Designing a minibinder for a bacterial acetyltransferase

This site asks a binder to cover exposed aromatic and aliphatic side chains while accommodating the acids and arginines scattered among them. Covering a greasy patch can pay, but burying a charge without a partner is costly. The target is the [ribosomal protein bS18]-alanine N-acetyltransferase of Mergibacter septicus.

Target sequence: MSDLNITPLTLNDLPIILQIEQSSQVIPWRLQSFQECCTEQYINLKLTKNQEIIGYCICHHLLDEATLFNIAISPNFQAKGYGRLLLQYLNQQLQAKGCSTLWLEVRESNLAAQHLYQTIGFQTLTVRKEYYRTPDNGRENAVIMAYYF

Starting binder, 74 residues: VRRRRFRLRAYYRRRDGDGDIIEFTITFDSDTGEATAESDDPDAEFYVPRYIRIFLRYYGSPFPDDIEIEEIER

Predicted structure:
Amino acid sequence: MSDLNITPLTLNDLPIILQIEQSSQVIPWRLQSFQECCTEQYINLKLTKNQEIIGYCICHHLLDEATLFNIAISPNFQAKGYGRLLLQYLNQQLQAKGCSTLWLEVRESNLAAQHLYQTIGFQTLTVRKEYYRTPDNGRENAVIMAYYF
Amino acid sequence: VRRRRFRLRAYYRRRDGDGDIIEFTITFDSDTGEATAESDDPDAEFYVPRYIRIFLRYYGSPFPDDIEIEEIER
């Protein structure tokens, strides 16, 4: 019996989403930022295991382009393939809507995430210098990647 | 006037923080139907081709609710 489900994220999910965000991000979004993503231009998904929310993504889609603004997996469920599952589902939804390109940004130092994205089919396009803040009051580059449908 | 200028503001969300507003100055050529865009924000320059296409697609119609548009001095 499958205990994994991917369904639309709703306003009622946000308290749990915020807890995951705060535990998984260096600079977490505020609650209001998630609330503002509840518009028709967004495809927002949650991943549940045994009815527990363990991950989510926030994706903006307009015309033929999409941008993955946020994706997180709860720390206790990381490195188990759930991020791949969620992204592959997102790609299927975007393809069904006629999307041609999905963009994302990732820290240059995050080689594991970059490798995951590459194995899904994302290509590296460019580097934005000193884009991300670091905990030691420094900055690091972002790698800009795109998936072409 | 052949060339009309617009300010386009889009709400952009950074993964490691709150969203931000990115802004473009768009120049529309009424004779050719083409547009160019520029921005002083380094983060916005990457998105120039996308927002040119959005401008041209919605010109003369209501824009999506997370995009503001206004005509500015020529």

All structures and effects on binding here come from computation, not experiment. Each round alters the template, meaning the best design so far. Changed residues belong to the binder, and their contact partners to the target.

Round 1. Helix residue R50 forms a salt bridge with target E65 and a hydrogen bond to T67. What does R50K do?

Prediction: Binding is reduced, and the complex cannot be modelled reliably. Lysine keeps the charge, so arginine's longer reach and broader hydrogen bonding probably matter.

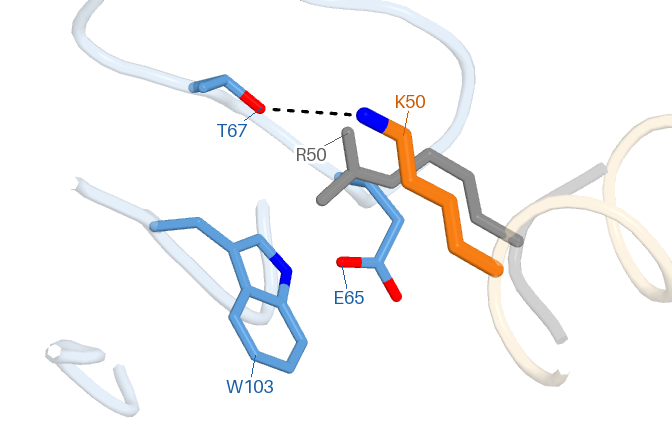
R50K near target E65, T67 and W103, with the old side chain gray, the new one orange and target residues blue. These views use one predicted model apiece and draw its polar contacts as dashes; only those that persist from model to model count as bonds in the text.

Round 2. In a binder loop, R15 makes a backbone hydrogen bond to target W29, and D16 lies against I27 and Y132. How does R15Y+D16Y fare?

Prediction: Binding is essentially unchanged. Y15 packs against target Y131, Y132 and R133, but Y16 makes little contact and binder R14 loses its hold on W29 and Y131. Gains and losses may cancel.

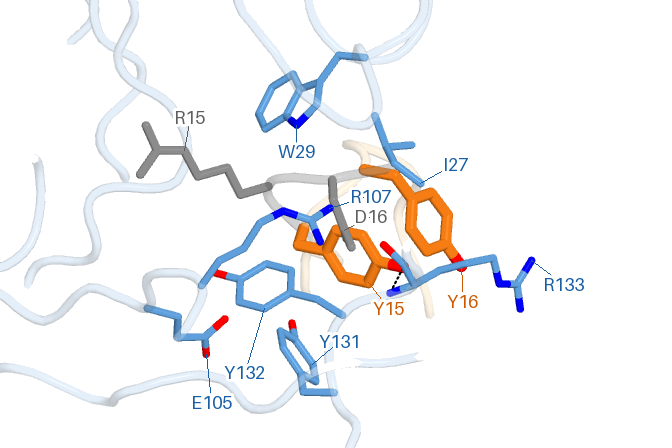
R15Y+D16Y near target I27, W29 and Y131 to R133.

Round 3. Strand residue R13 touches target W29, C37 and F69 and pairs with E36, while R14 hydrogen-bonds to W29 and Y131. On the helix, R50 pairs with E65, and R53 with D64 and E65. What follows from R13H+R14A+R50E+R53N?

Prediction: The design is expected to bind far more weakly, with no dependable pose. Placing E50 beside target E65 plausibly causes repulsion, though four changes share the result.

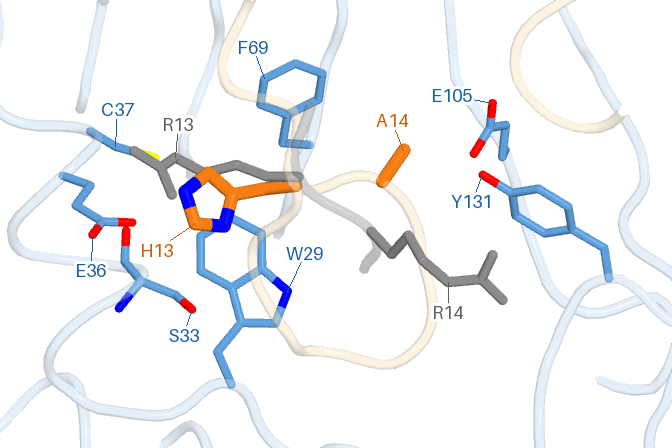
R13H+R14A near target W29, E36, F69 and Y131.

Round 4. Helix residue F46 rests on target W103, T126 and I144. What is the effect of F46I?

Prediction: Modelled binding stays about level. Isoleucine reaches the same three residues, suggesting that this patch does not require a ring.

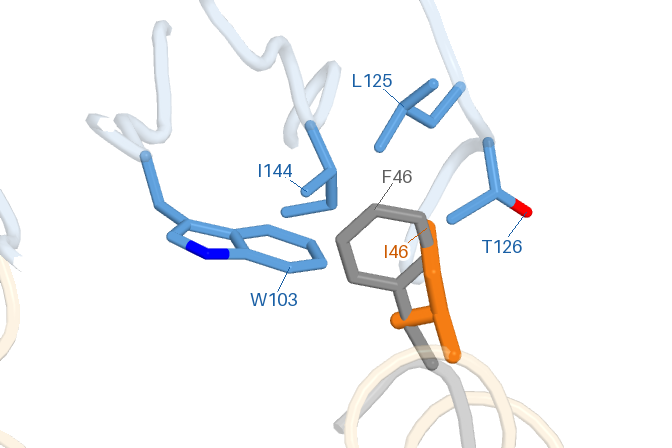
F46I near target W103, T126 and I144, with the old binder overlaid on the new pose.

Round 5. R15 bonds to target W29 through its backbone, D16 touches I27 and Y132, D18 pairs with R30, and R53 with D64 and E65. What about R15T+D16E+D18N+R53K?

Prediction: There is no clear shift in predicted binding. T15 and N18 only graze the target, E16 finds a salt bridge with R107, and K53 keeps both acidic partners. The loop seems able to trade contacts.

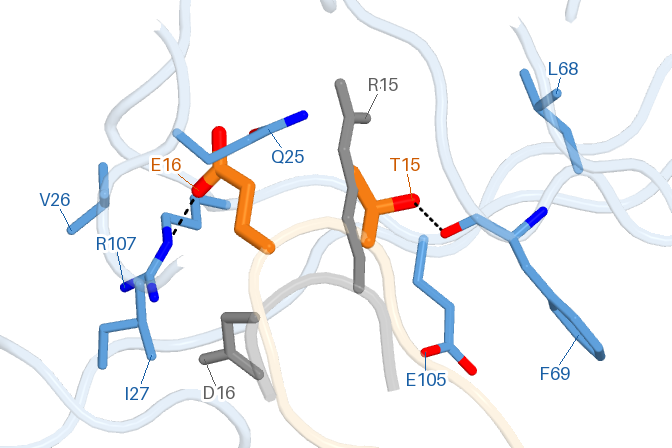
R15T+D16E near target I27, F69 and R107.

Round 6. G19, on the binder's second strand, just brushes target S33. What does G19T do?

Prediction: Binding is effectively the same. T19 has no lasting contact, and binder D18 swaps target R30 for R133, apparently an even exchange.

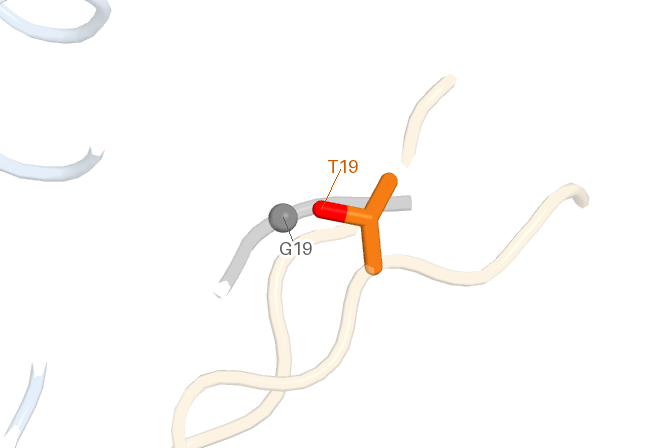
G19T, with no target residue close enough to draw.

Round 7. R15 and D16 meet target W29, I27 and Y132, helix residue Y47 hydrogen-bonds to E105, and loop residue D66 to H60. How does R15E+D16M+Y47M+D66E compare?

Prediction: Computed binding is reduced, and the binder's placement is uncertain. Methionine cannot reproduce Y47's hydroxyl bond, which is one possible cause among several.

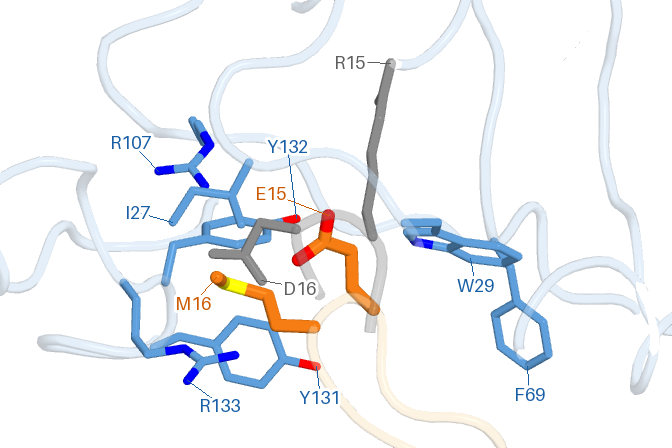
R15E+D16M near target I27, W29 and Y132.

Round 8. R13 lies on target W29, C37 and F69 and pairs with E36; R14 contacts W29 and Y131, near the like-charged R139. What comes of R13M+R14K?

Prediction: Binding holds steady. M13 packs against W29, S33 and F69, and K14 stays on W29 and Y131. The salt bridge to E36 therefore looks dispensable.

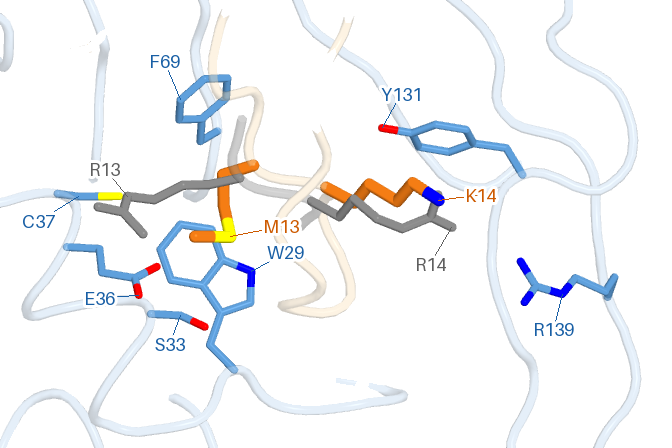
R13M+R14K near target W29, E36, F69 and Y131.

Round 9. D18 pairs with target R30, and Y47 bonds to E105. What does D18T+Y47H do?

Prediction: The design is predicted to bind more weakly, and no trustworthy pose emerges. Since D18N was tolerated in round 5, suspicion falls on the shorter H47, which may not reach E105, but neither change is isolated.

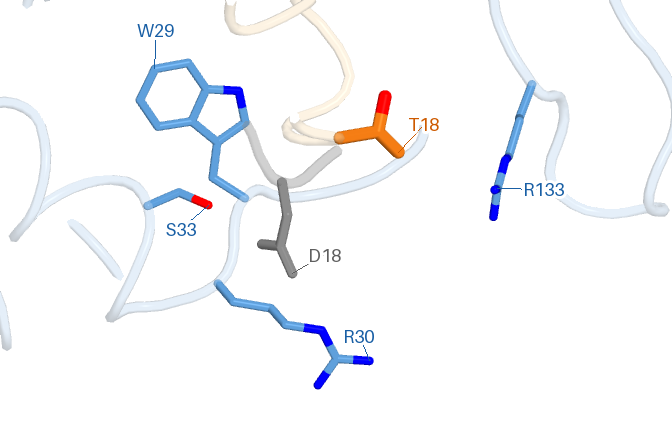
D18T near target W29, R30, S33 and R133.

Round 10. R13 touches target W29, E36, C37 and F69, while strand residue D20 has no regular partner. F46 sits on W103, T126 and I144, and helix residue I54 on L62 and L63. What follows from R13P+D20E+F46I+I54V?

Prediction: Binding is improved, and this design becomes the template. P13 packs against W29, C37 and F69, V54 keeps both leucines, I46 makes only light contact, and E20 still lacks a partner. Binder Y11 now touches target E36. Compact proline may suit the aromatic patch, but no single change can be credited.

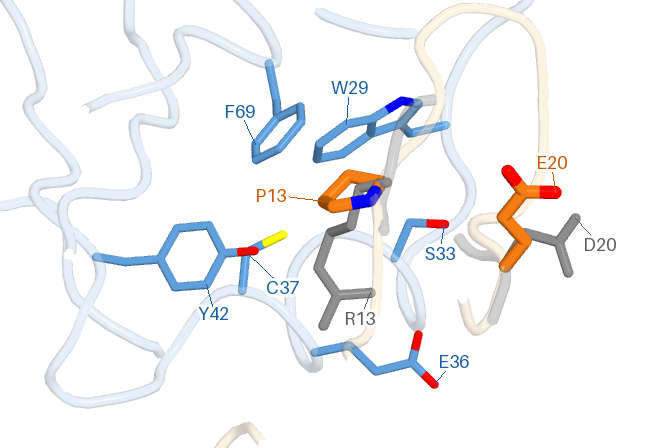
R13P+D20E near target W29, C37 and F69.

Round 11. D18 pairs with target R30, I46 skims W103, R128 and I144, R50 binds E65 and T67, and loop residue P64 rests on Q41 and L62. How does D18E+I46L+R50L+P64S fare?

Prediction: Weaker binding is expected. E18 moves to R133, L46 and S64 scarcely reach the target, and L50 touches E65 without pairing with it. Lost polar bonds and thinner packing could both contribute.

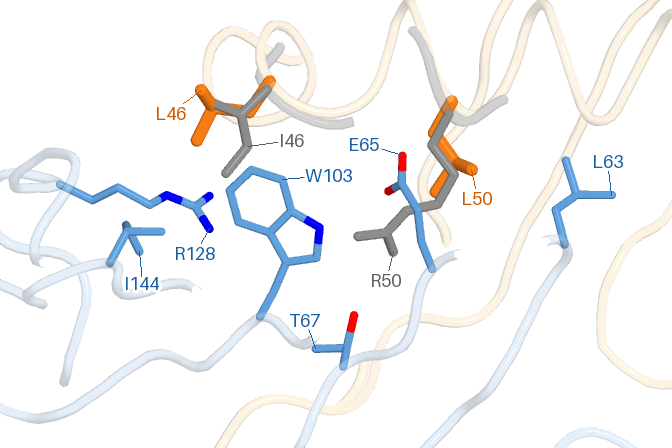
R50L+I46L near target E65, T67, W103 and R128.

Round 12. R14 hydrogen-bonds to target W29 and Y131 and sits near R139. What does R14K do alone?

Prediction: Modelled binding is unchanged. Lysine preserves these contacts and the nearby like charge, so either long basic side chain seems adequate.

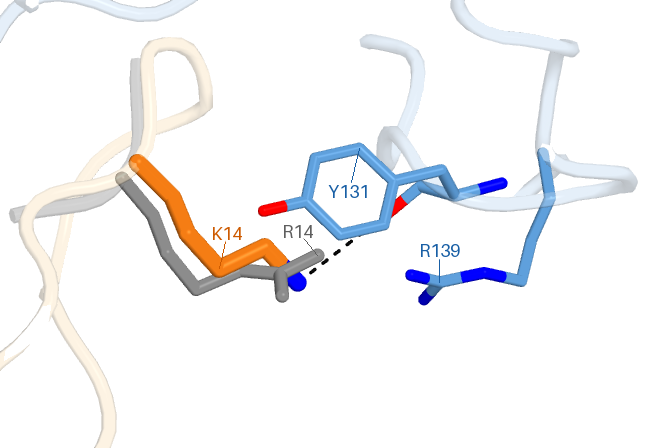
R14K near target Y131 and R139.

Round 13. R53 forms salt bridges with target D64 and E65. What is the effect of R53N?

Prediction: Binding comes out about the same. N53 loses both bridges and only brushes L63. Those pairs may be exposed enough that water readily replaces them.

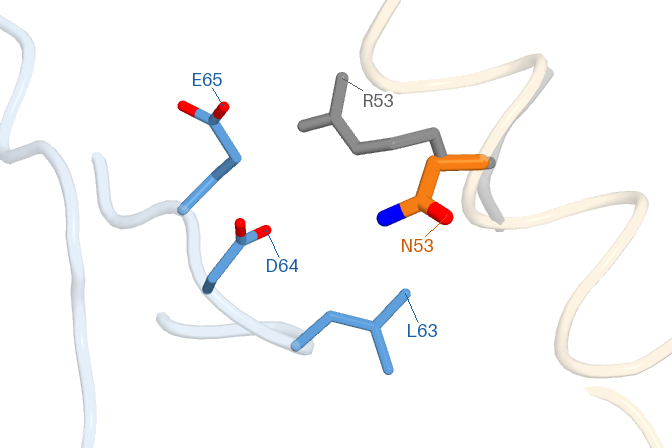
R53N near target L63, D64 and E65.

Round 14. P13 packs against target W29, C37 and F69, and R53 pairs with D64 and E65. What about P13Y+R53F?

Prediction: Predicted binding is reduced. Y13 keeps the packing and hydrogen-bonds to E36, while binder Y11 loses that partner. F53 lies against L63 and D64. A ring covering an acid may be costly, but the contacts do not settle the cause.

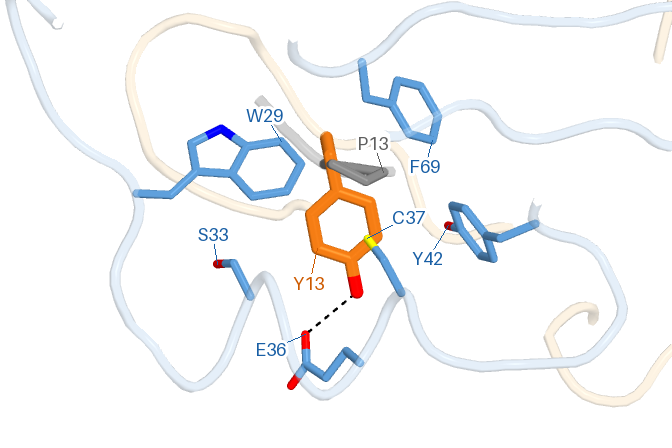
P13Y near target W29, E36, C37 and F69.

Round 15. Strand residue Y12 packs against target F69 and hydrogen-bonds to E105; R53 pairs with D64 and E65. What does Y12R+R53K do?

Prediction: This design is predicted to bind more tightly and becomes the template. R12 stays on F69 and forms a salt bridge with E105, despite nearby target R128. K53 keeps both bridges and touches L63. The new charge pair is a plausible source of the gain, though the changes are not separated.

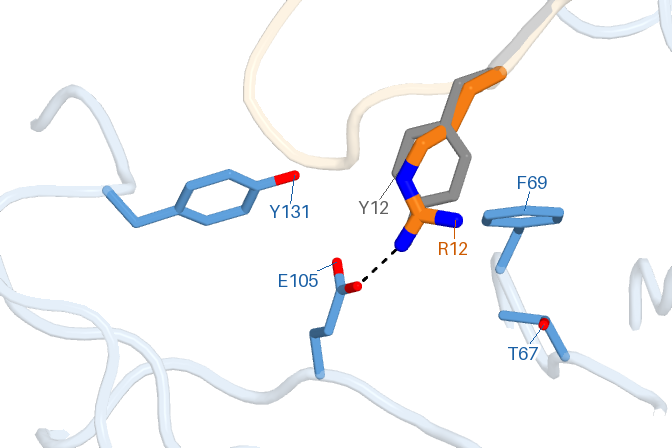
Y12R near target F69, E105 and Y131.

Round 16. R50 still binds target E65 and T67. How does R50L fare alone?

Prediction: Computed binding is reduced. Leucine touches E65 but makes neither polar bond, and binder Y58 and P64 lose contact with target L62. Together with R50K, this suggests that neither bulk nor charge alone replaces arginine.

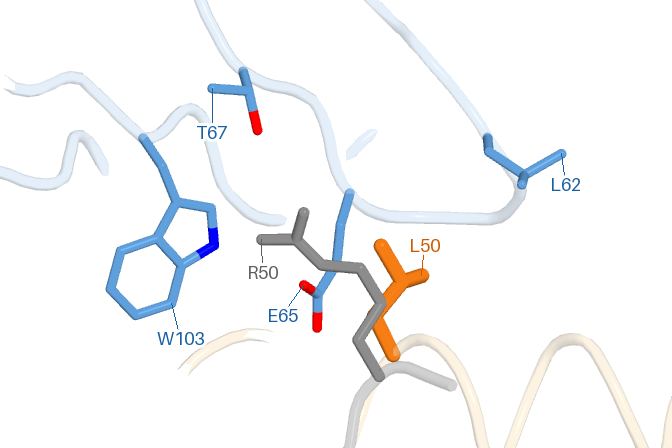
R50L near target L62, E65, T67 and W103.

Round 17. In the template, R15 pairs with target E21, hydrogen-bonds to I27 and N70, and touches Q25, W29 and Y132. What does R15L do?

Prediction: Binding is improved, and the change is kept. L15 packs against W29 and N70, and its backbone bonds to R107. Binder D16 gains a salt bridge with target R139, and D18 switches from R30 to R133. Leucine may be cheaper to bury and let the loop settle differently.

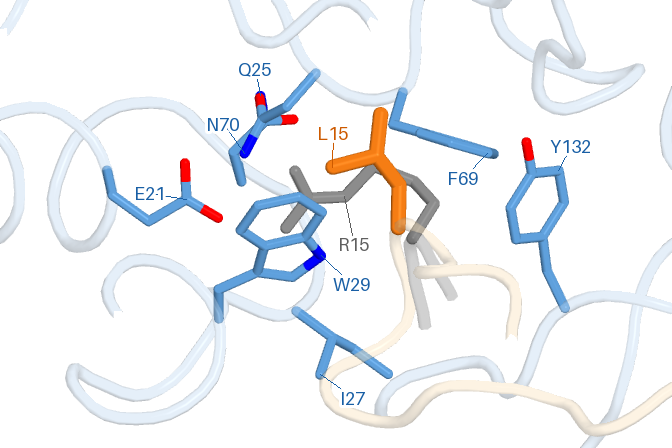
R15L near target E21, W29, N70 and Y132.

The best design carries Y12R+R13P+R15L+D20E+F46I+R53K+I54V. It is predicted to bind far more tightly than the start, with a confidently modelled interface.

Final sequence: VRRRRFRLRAYRPRLDGDGEIIEFTITFDSDTGEATAESDDPDAEIYVPRYIKVFLRYYGSPFPDDIEIEEIER

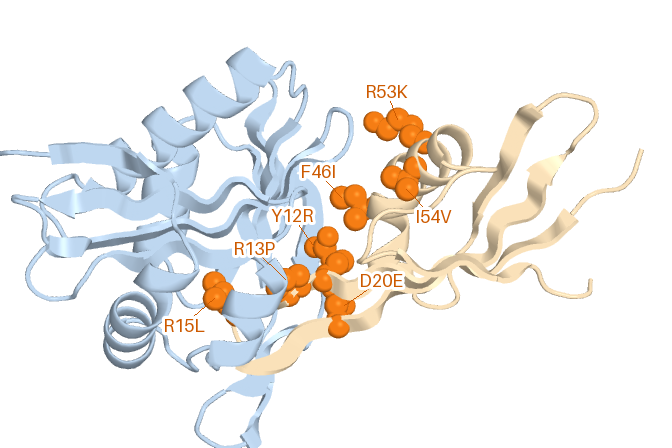
The final complex, with the target pale blue, the binder pale orange and changed side chains as orange spheres.

The predictions favor a binder that meets target W29 and F69 with nonpolar side chains, here P13 and L15, and supplies target E105 with partners, here R12 and Y47. They most clearly favor arginine at binder position 50, facing target E65. Hydrophobic side chains at 46 and 54 cover target W103 and L62, and arginine or lysine at 14 lies along Y131. Binder acids D16, D18, E20 and D41 pair with target R139, R133 and R128, although their individual value is unproven.

Position 53 tolerates lysine or asparagine. The predictions argue against replacing R50 and, less firmly because those changes came in groups, against replacing Y47 or putting aromatic rings at both 13 and 53.